Designing a minibinder against Imm1

The target was the immunity protein Imm1 from Actinomycetes, possibly a single domain of it.

Target sequence: MSREPVLRATSESGDVILDPSEDALFMMFEDLEAGDSTYLIVESLTDATGQTYAQSARNDDGTYIVEYRDGRPDRHFGADAQDMRTAHSLIAGWACEIPGWREDVTWRPVSF

Starting minibinder: MPSKKVRKVVEEGLKIAKKRAEKFPEYLPIRNPHEFSLEMEPLMKNLSEEEKKEARKLLRKKIKKLKKEIKKALAQ

Predicted complex (target, then binder):
């Protein structure tokens, strides 16, 4: 048995992928691009508070909202991605800890 | 034709979406999909996988209709 999963990706359509790869996340983004789902969420399962996650939603104009929460509700940030590739790069970067995702766009604080 | 169980879950889910849209109208489809997903979990738990698929499909359709209504209202 492998170690317990640390990430869970879910979509509006009900897909669930544990410990998603970059490629698995790309396939989830393809569903958004095709109009088969409108959002996806990747959450950290090691944060028992539920406050560590990233999410993306496709806008009608083909751009994407990309957001992440960094452990607390007041640490919630958002950016607009021009296309699916950019949105995927940011979500996969966050999820798989690939350097550059924080610096590649201007993140803005988001309040709820 | 969706079952009574499925229709009730969809009706409750739409109430949640409407409440969130009133608070945060700038985000479409739903403001903070993660929190919406968490609120839906207890409504969905007693549905079979086929019932869940049906409920998601119907709710998505109703949320799209809600989005159009909100956009029309904001344009006035």
């Amino acid at each position: 048995m492998s170690r317990e999963p640390v990430l869970r990706a879910t979509s509006e359509s009900g897909d669930v992928i544990l410990d998603p790869s970059e490629d698995a996340l790309f396939m989830m983004f393809e569903d958004l691009e095709a109009g088969d789902s409108t959002y996806l969420i990747v959450e950290s399962l090691t944060d028992a508070t539920g406050q560590t996650y990233a999410q993306s939603a496709r806008n009608d104009d083909g751009t994407y909202i990309v957001e992440y929460r960094d452990g607390r509700p007041d640490r919630h940030f958002g950016a607009d991605a021009q296309d699916m590739r950019t949105a995927h790069s940011l979500i996969a970067g966050w999820a798989c800890e690939i350097p550059g995702w924080r610096e590649d766009v201007t993140w803005r604080p988001v309040s709820f | 034709m969706p079952s009574k169980k499925v229709r009730k879950v969809v009706e409750e889910g739409l109430k949640i979406a409407k409440k969130r849209a009133e608070k945060f109208p700038e985000y479409l489809p739903i403001r903070n999909p993660h929190e919406f997903s968490l609120e839906m979990e207890p409504l969905m738990k007693n549905l079979s996988e086929e019932e869940k698929k049906e409920a998601r499909k119907l709710l998505r359709k109703k949320i799209k209709k809600l989005k159009k209504e909100i956009k029309k209202a904001l344009a006035q």

All structures and effects described here are computed, with each outcome drawn from a comparison of predicted interfaces rather than from a measurement.

1. P33N was predicted to diminish binding sharply relative to the starting design, which remained the baseline. In the binder's second helix, P33 had rested against the target's Y39, I41 and Q55. With asparagine there, the binder could not be placed reliably. A flexible, polar residue may be a poor substitute for a rigid, nonpolar ring on this partly hydrophobic patch.

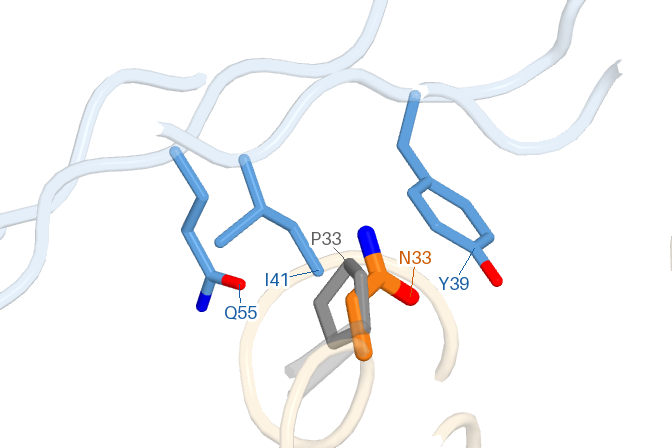
P33N beside the target's Y39, I41 and Q55, with the old side chain in gray, the new one in orange and target residues in blue. These views use one predicted model apiece and draw its polar contacts as dashes; the description keeps to bonds found in a majority of the models.

2. F24W+E35P+F36I was predicted to destabilize the complex severely, leaving its arrangement uncertain. In the baseline, loop residue F24 leaned on the target's F112, while in the second helix E35 formed a salt bridge with the target's R69 and F36 grazed its Y39. Proline removes that charge and can strain a helix, but the loss could not be assigned to any one mutation.

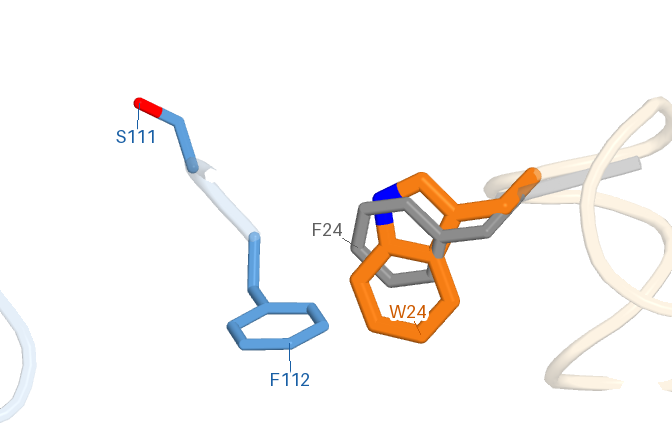
F24W near the target's S111 and F112, with the variant overlaid on the baseline's pose.

3. R56H, in the third helix, was predicted to diminish binding. Histidine kept arginine's contacts with the target's S13 and G14 and added a hydrogen bond to the backbone of E12, while the binder's R60 lost its bond to the target's G35 backbone. The contacts offered no clear explanation, though a positive charge may suit this acidic neighborhood better.

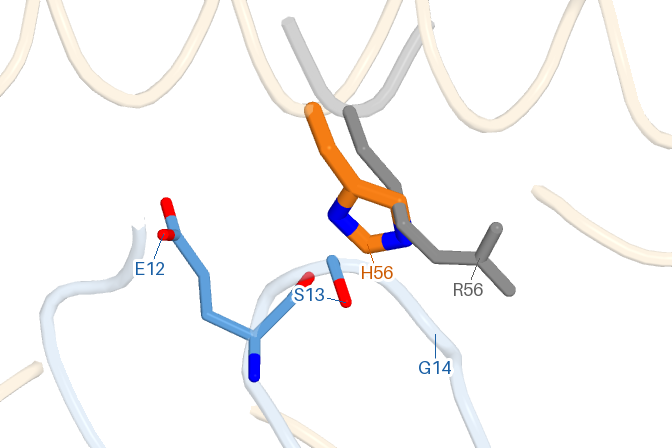
R56H with the target's E12, S13 and G14.

4. For H34F+R60E+K67V, the prediction was a large loss of binding, with no dependable placement of the binder. H34 had lain against the target's I41 and Y53, and R60 and K67 had formed salt bridges with its E12 and D60, respectively. The variant removed both positive charges and put an acid where the target is already acidic. That is a plausible cause, although the phenylalanine could also have contributed.

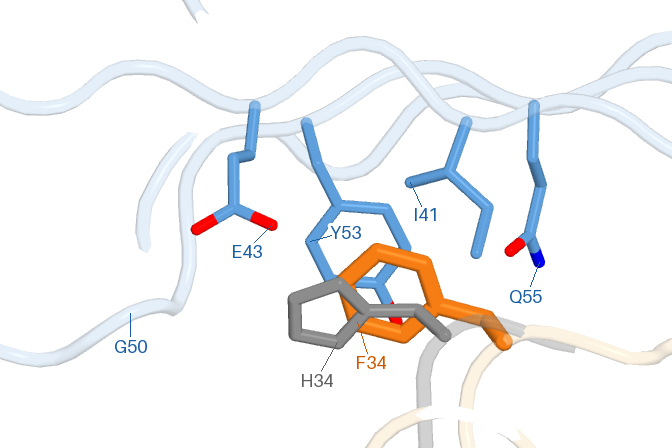
H34F among the target's I41, E43, G50, Y53 and Q55, with the variant superimposed on the baseline's pose.

5. R60F was predicted to destabilize the complex. Phenylalanine still touched the target's E12, D36 and S37, but could make neither arginine's salt bridge to E12 nor its hydrogen bond to the backbone of G35. Filling the space was apparently not enough among these polar, acidic loops.

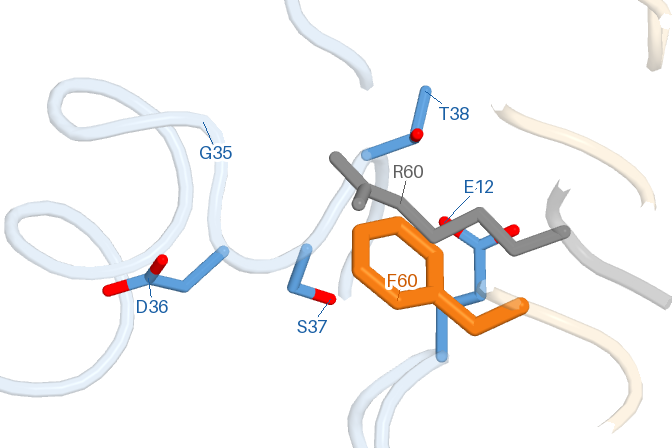
R60F with the target's E12, G35, D36, S37 and T38.

6. H34K left predicted binding essentially unchanged, so the starting design stayed as the baseline. Lysine preserved the contacts with the target's I41 and Y53 and the backbone hydrogen bond to Q55, and added a salt bridge with E43. The binder's I30, F36 and R60 also settled against the target's A57, Y39 and T38, respectively, while R60 let go of G35. An attractive new charge pair did not bring a net gain.

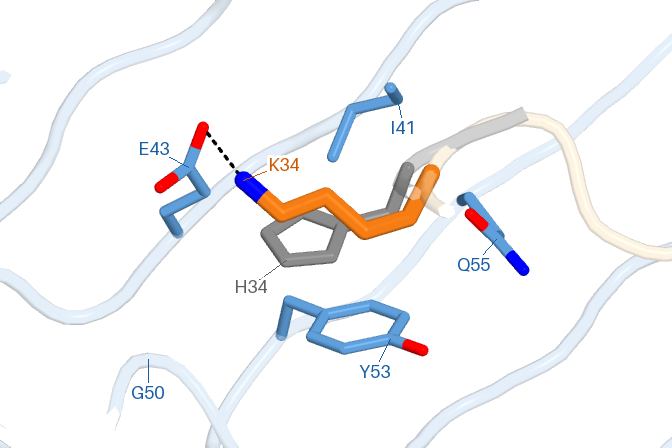
H34K with the target's I41, E43, G50, Y53 and Q55.

7. A steep drop in binding was predicted for P33I, and the binder's position became uncertain. Isoleucine is hydrophobic, so it might have seemed a good partner for the target's Y39 and I41. Its result, alongside that of asparagine, suggested that proline's compact shape or its restraint on the backbone mattered more than simply being nonpolar.

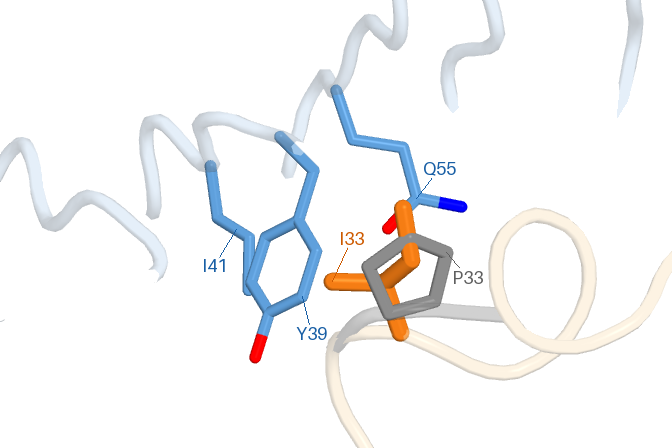
P33I with the target's Y39, I41 and Q55.

8. R60L was predicted to diminish binding. Leucine stayed in touch with the target's E12 and D36 but gave up S37, the salt bridge and the hydrogen bond to G35. The binder's K64 took over bonding to the G35 backbone, and F36 moved against the target's Y39, without making up the difference. As with phenylalanine, the missing positive charge was the likely reason.

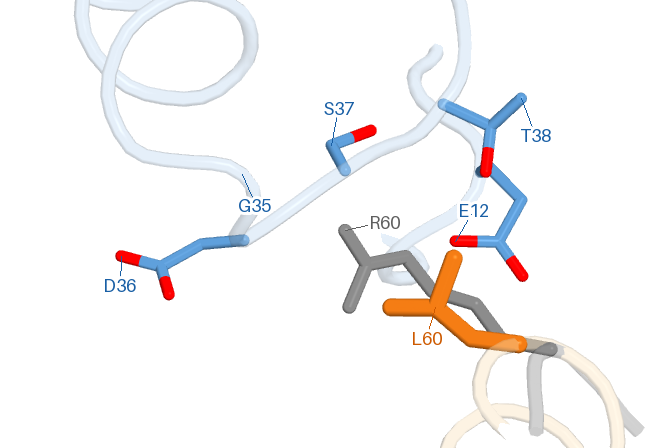
R60L with the target's E12, G35, D36, S37 and T38.

9. P33L was predicted to destabilize the complex greatly, and no trustworthy binding mode emerged. Unlike isoleucine, leucine is unbranched at its first side-chain carbon and sits comfortably in helices, yet it fared similarly. This strengthened the inference that proline itself shapes the binder to fit the target's Y39, I41 and Q55.

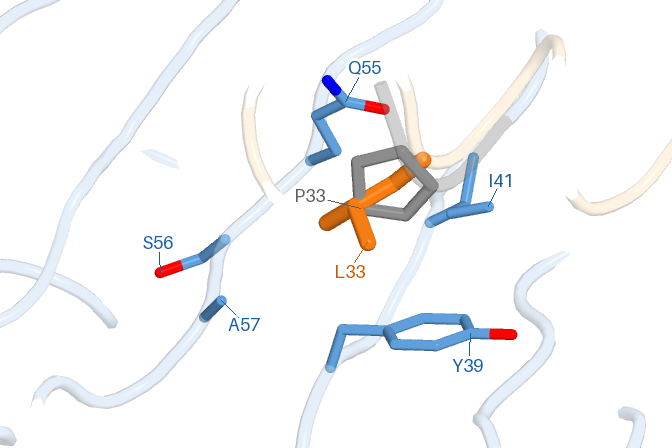
P33L with the target's Y39, I41, Q55, S56 and A57.

10. F36L was predicted to diminish binding drastically, leaving the binder without a well-defined position. The baseline's F36 only brushed the target's Y39, so its interface contacts did not explain the result. The ring may instead support the binder's own fold. The F36I in variant 2 could have had a similar effect.

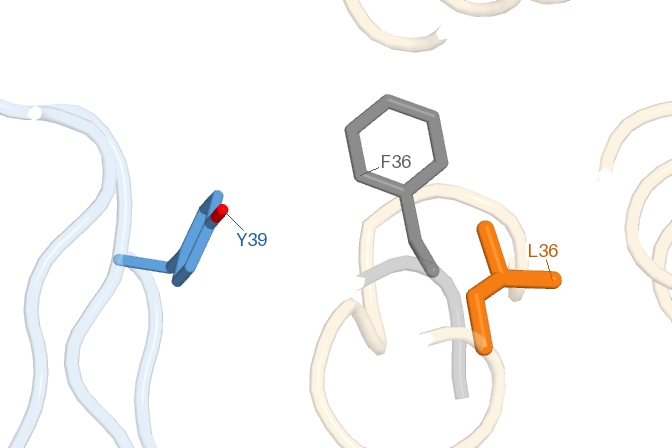
F36L next to the target's Y39.

11. H34R was predicted to boost binding and became the new baseline. Arginine retained the contacts with the target's I41, Y53 and Q55, formed a salt bridge with E43 and hydrogen-bonded to the backbone of G50. The binder's F36 and R60 gained contact with the target's Y39 and T38, and R60 lost its bond to G35. Lysine had produced much of this without benefit, so the advantage may have come from arginine's longer reach and its broad guanidinium group, which can bond in several directions.

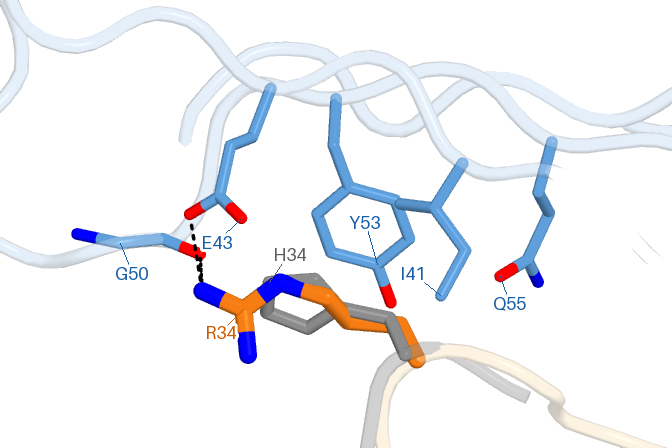
H34R with the target's I41, E43, G50, Y53 and Q55.

12. Added to that baseline, Y27R was predicted to stabilize the complex further and was carried forward with H34R. In the binder's loop, tyrosine had only skimmed the target's I65, whereas arginine formed a salt bridge with the target's E67. The hydrogen bond from the binder's N32 to the target's Y53, seen in the starting design, also reappeared. Trading a marginal contact for a charge pair probably helped anchor the loop.

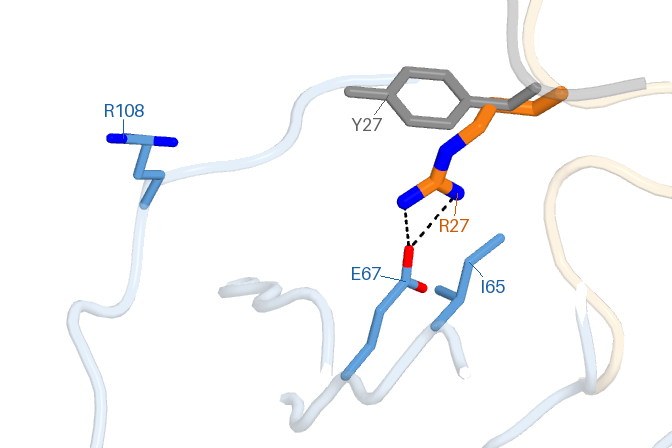
Y27R with the target's I65, E67 and R108.

13. R27L+N32S+K71A was predicted to diminish binding heavily, and the baseline was kept. Leucine and alanine made no lasting contact with the target, ending the salt bridges to its E67 and D60. N32 had hydrogen-bonded to the target's Y53 and Q55 and rested on F112, but the shorter serine only just reached Q55 and F112. With all these links removed together, their individual importance remained unclear.

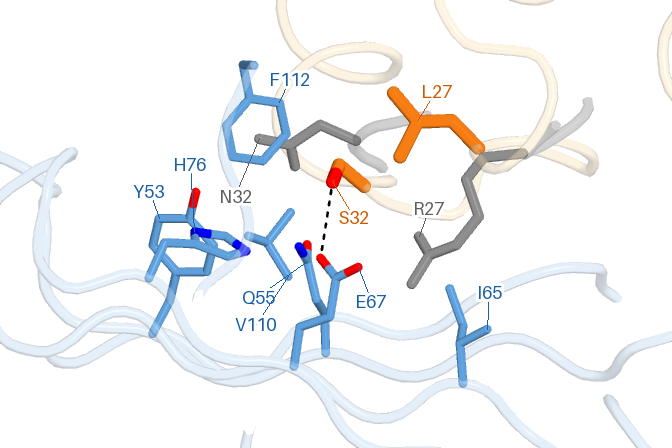
N32S and R27L with the target's Y53, Q55, I65, E67, H76, V110 and F112.

14. R20K+R31A+K71E was predicted to boost binding, and all three mutations joined the baseline. Position 20, in the first helix, stayed off the interface. R31A gave up a salt bridge with the target's E67 and most of its contact with F112, and K71E replaced the salt bridge to the target's D60 with a nearby negative charge. Meanwhile, the binder's R27 came to lie against F112, and L28 against the target's A57 and I65. Removing R31 may have let the loop settle closer, with R27 still pairing with E67, but no mutation was tested alone.

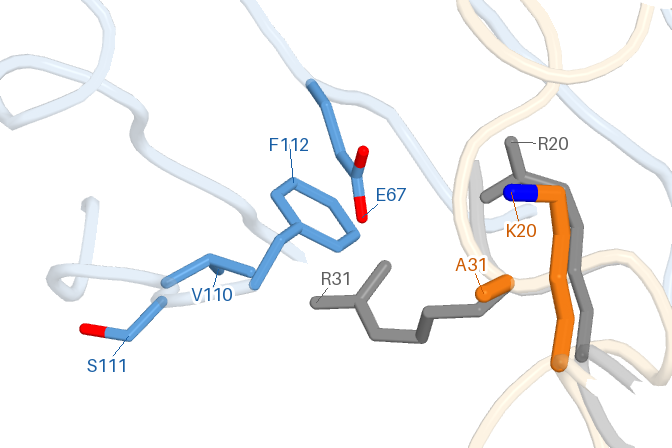
R31A and R20K, shown with the target's E67, V110, S111 and F112.

15. With L28Y+N32R+R34K, the complex was predicted to be much less stable, so the baseline stood. Tyrosine lost leucine's hold on the target's A57 and I65. R32 traded asparagine's hydrogen bonds to Y53 and Q55 for a salt bridge with the target's E67, while K34 kept arginine's main contacts. The binder's E35 picked up bonds to the target's Y53, Q55 and R69, but R27 slipped off F112 and R60 off T38. Bulkier residues may have disturbed the loop's fit, and the earlier results at position 34 suggested a cost from lysine too.

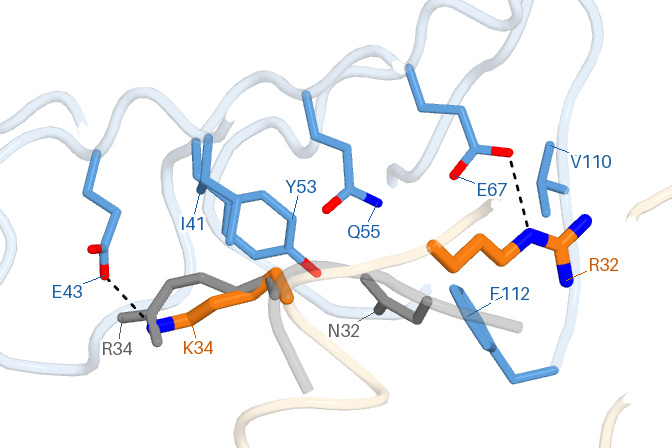
R34K and N32R with the target's I41, E43, Y53, Q55, E67, V110 and F112.

16. R27N+N32S+R34M was predicted to destabilize the complex markedly and was not kept. The binder could no longer be positioned with confidence. The variant removed the arginines that paired with the target's E67 and E43 and shortened the side chain that bonded to Y53 and Q55. Any of these losses could have mattered.

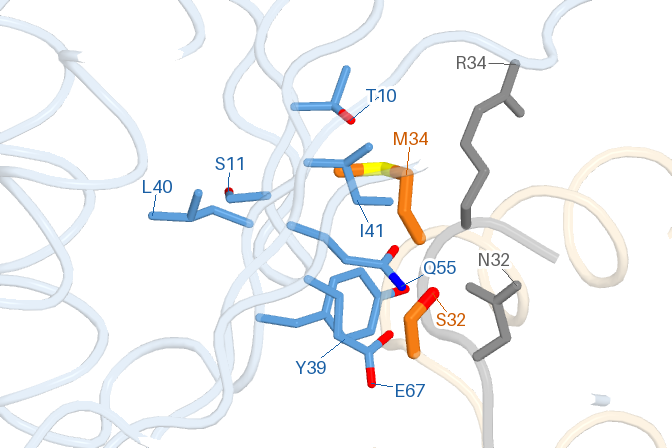
R34M and N32S with the target's T10, S11, Y39, L40, I41, Q55 and E67, with the variant overlaid on the baseline's pose.

The best design overall was variant 14, carrying R20K+Y27R+R31A+H34R+K71E. It was predicted to bind far better than the starting design, with a confidently modelled interface.

Final minibinder: MPSKKVRKVVEEGLKIAKKKAEKFPERLPIANPREFSLEMEPLMKNLSEEEKKEARKLLRKKIKKLKKEIEKALAQ

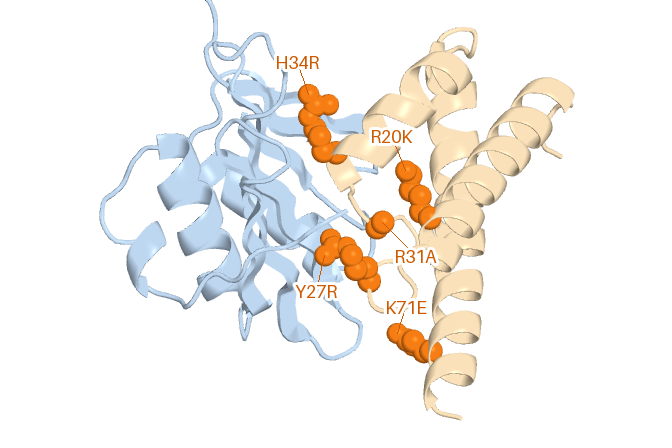
The final complex, with the target in pale blue, the binder in pale orange and the side chains that differ from the start as orange spheres.

The predictions favored a binder that fitted closely against the target's strands and offered arginines to nearby acidic residues. At the center, they favored proline at binder position 33, against the target's Y39, I41 and Q55, and arginine at 34, lying along I41 and Y53 to pair with E43. In the preceding loop, arginine at 27 paired with the target's E67 and joined the binder's F24 and N32 around F112. Asparagine at 32 supplied hydrogen bonds to Y53 and Q55, and leucine at 28 covered A57 and I65, though positions 28 and 32 were only changed in combinations.

In the third helix, the predictions favored keeping arginine at 56 and 60, beside the target's E12 to G14 segment. The binder's K67 retained a salt bridge with the target's D60, while the charge pairs made by R31 and K71 could be given up in the final combination.

The changes to avoid were replacing P33, shrinking F36 to leucine, swapping R56 for histidine and putting a hydrophobic residue at binder position 60. Extra salt bridges did not guarantee better predicted binding, and seemed most useful when the close fit around them was preserved.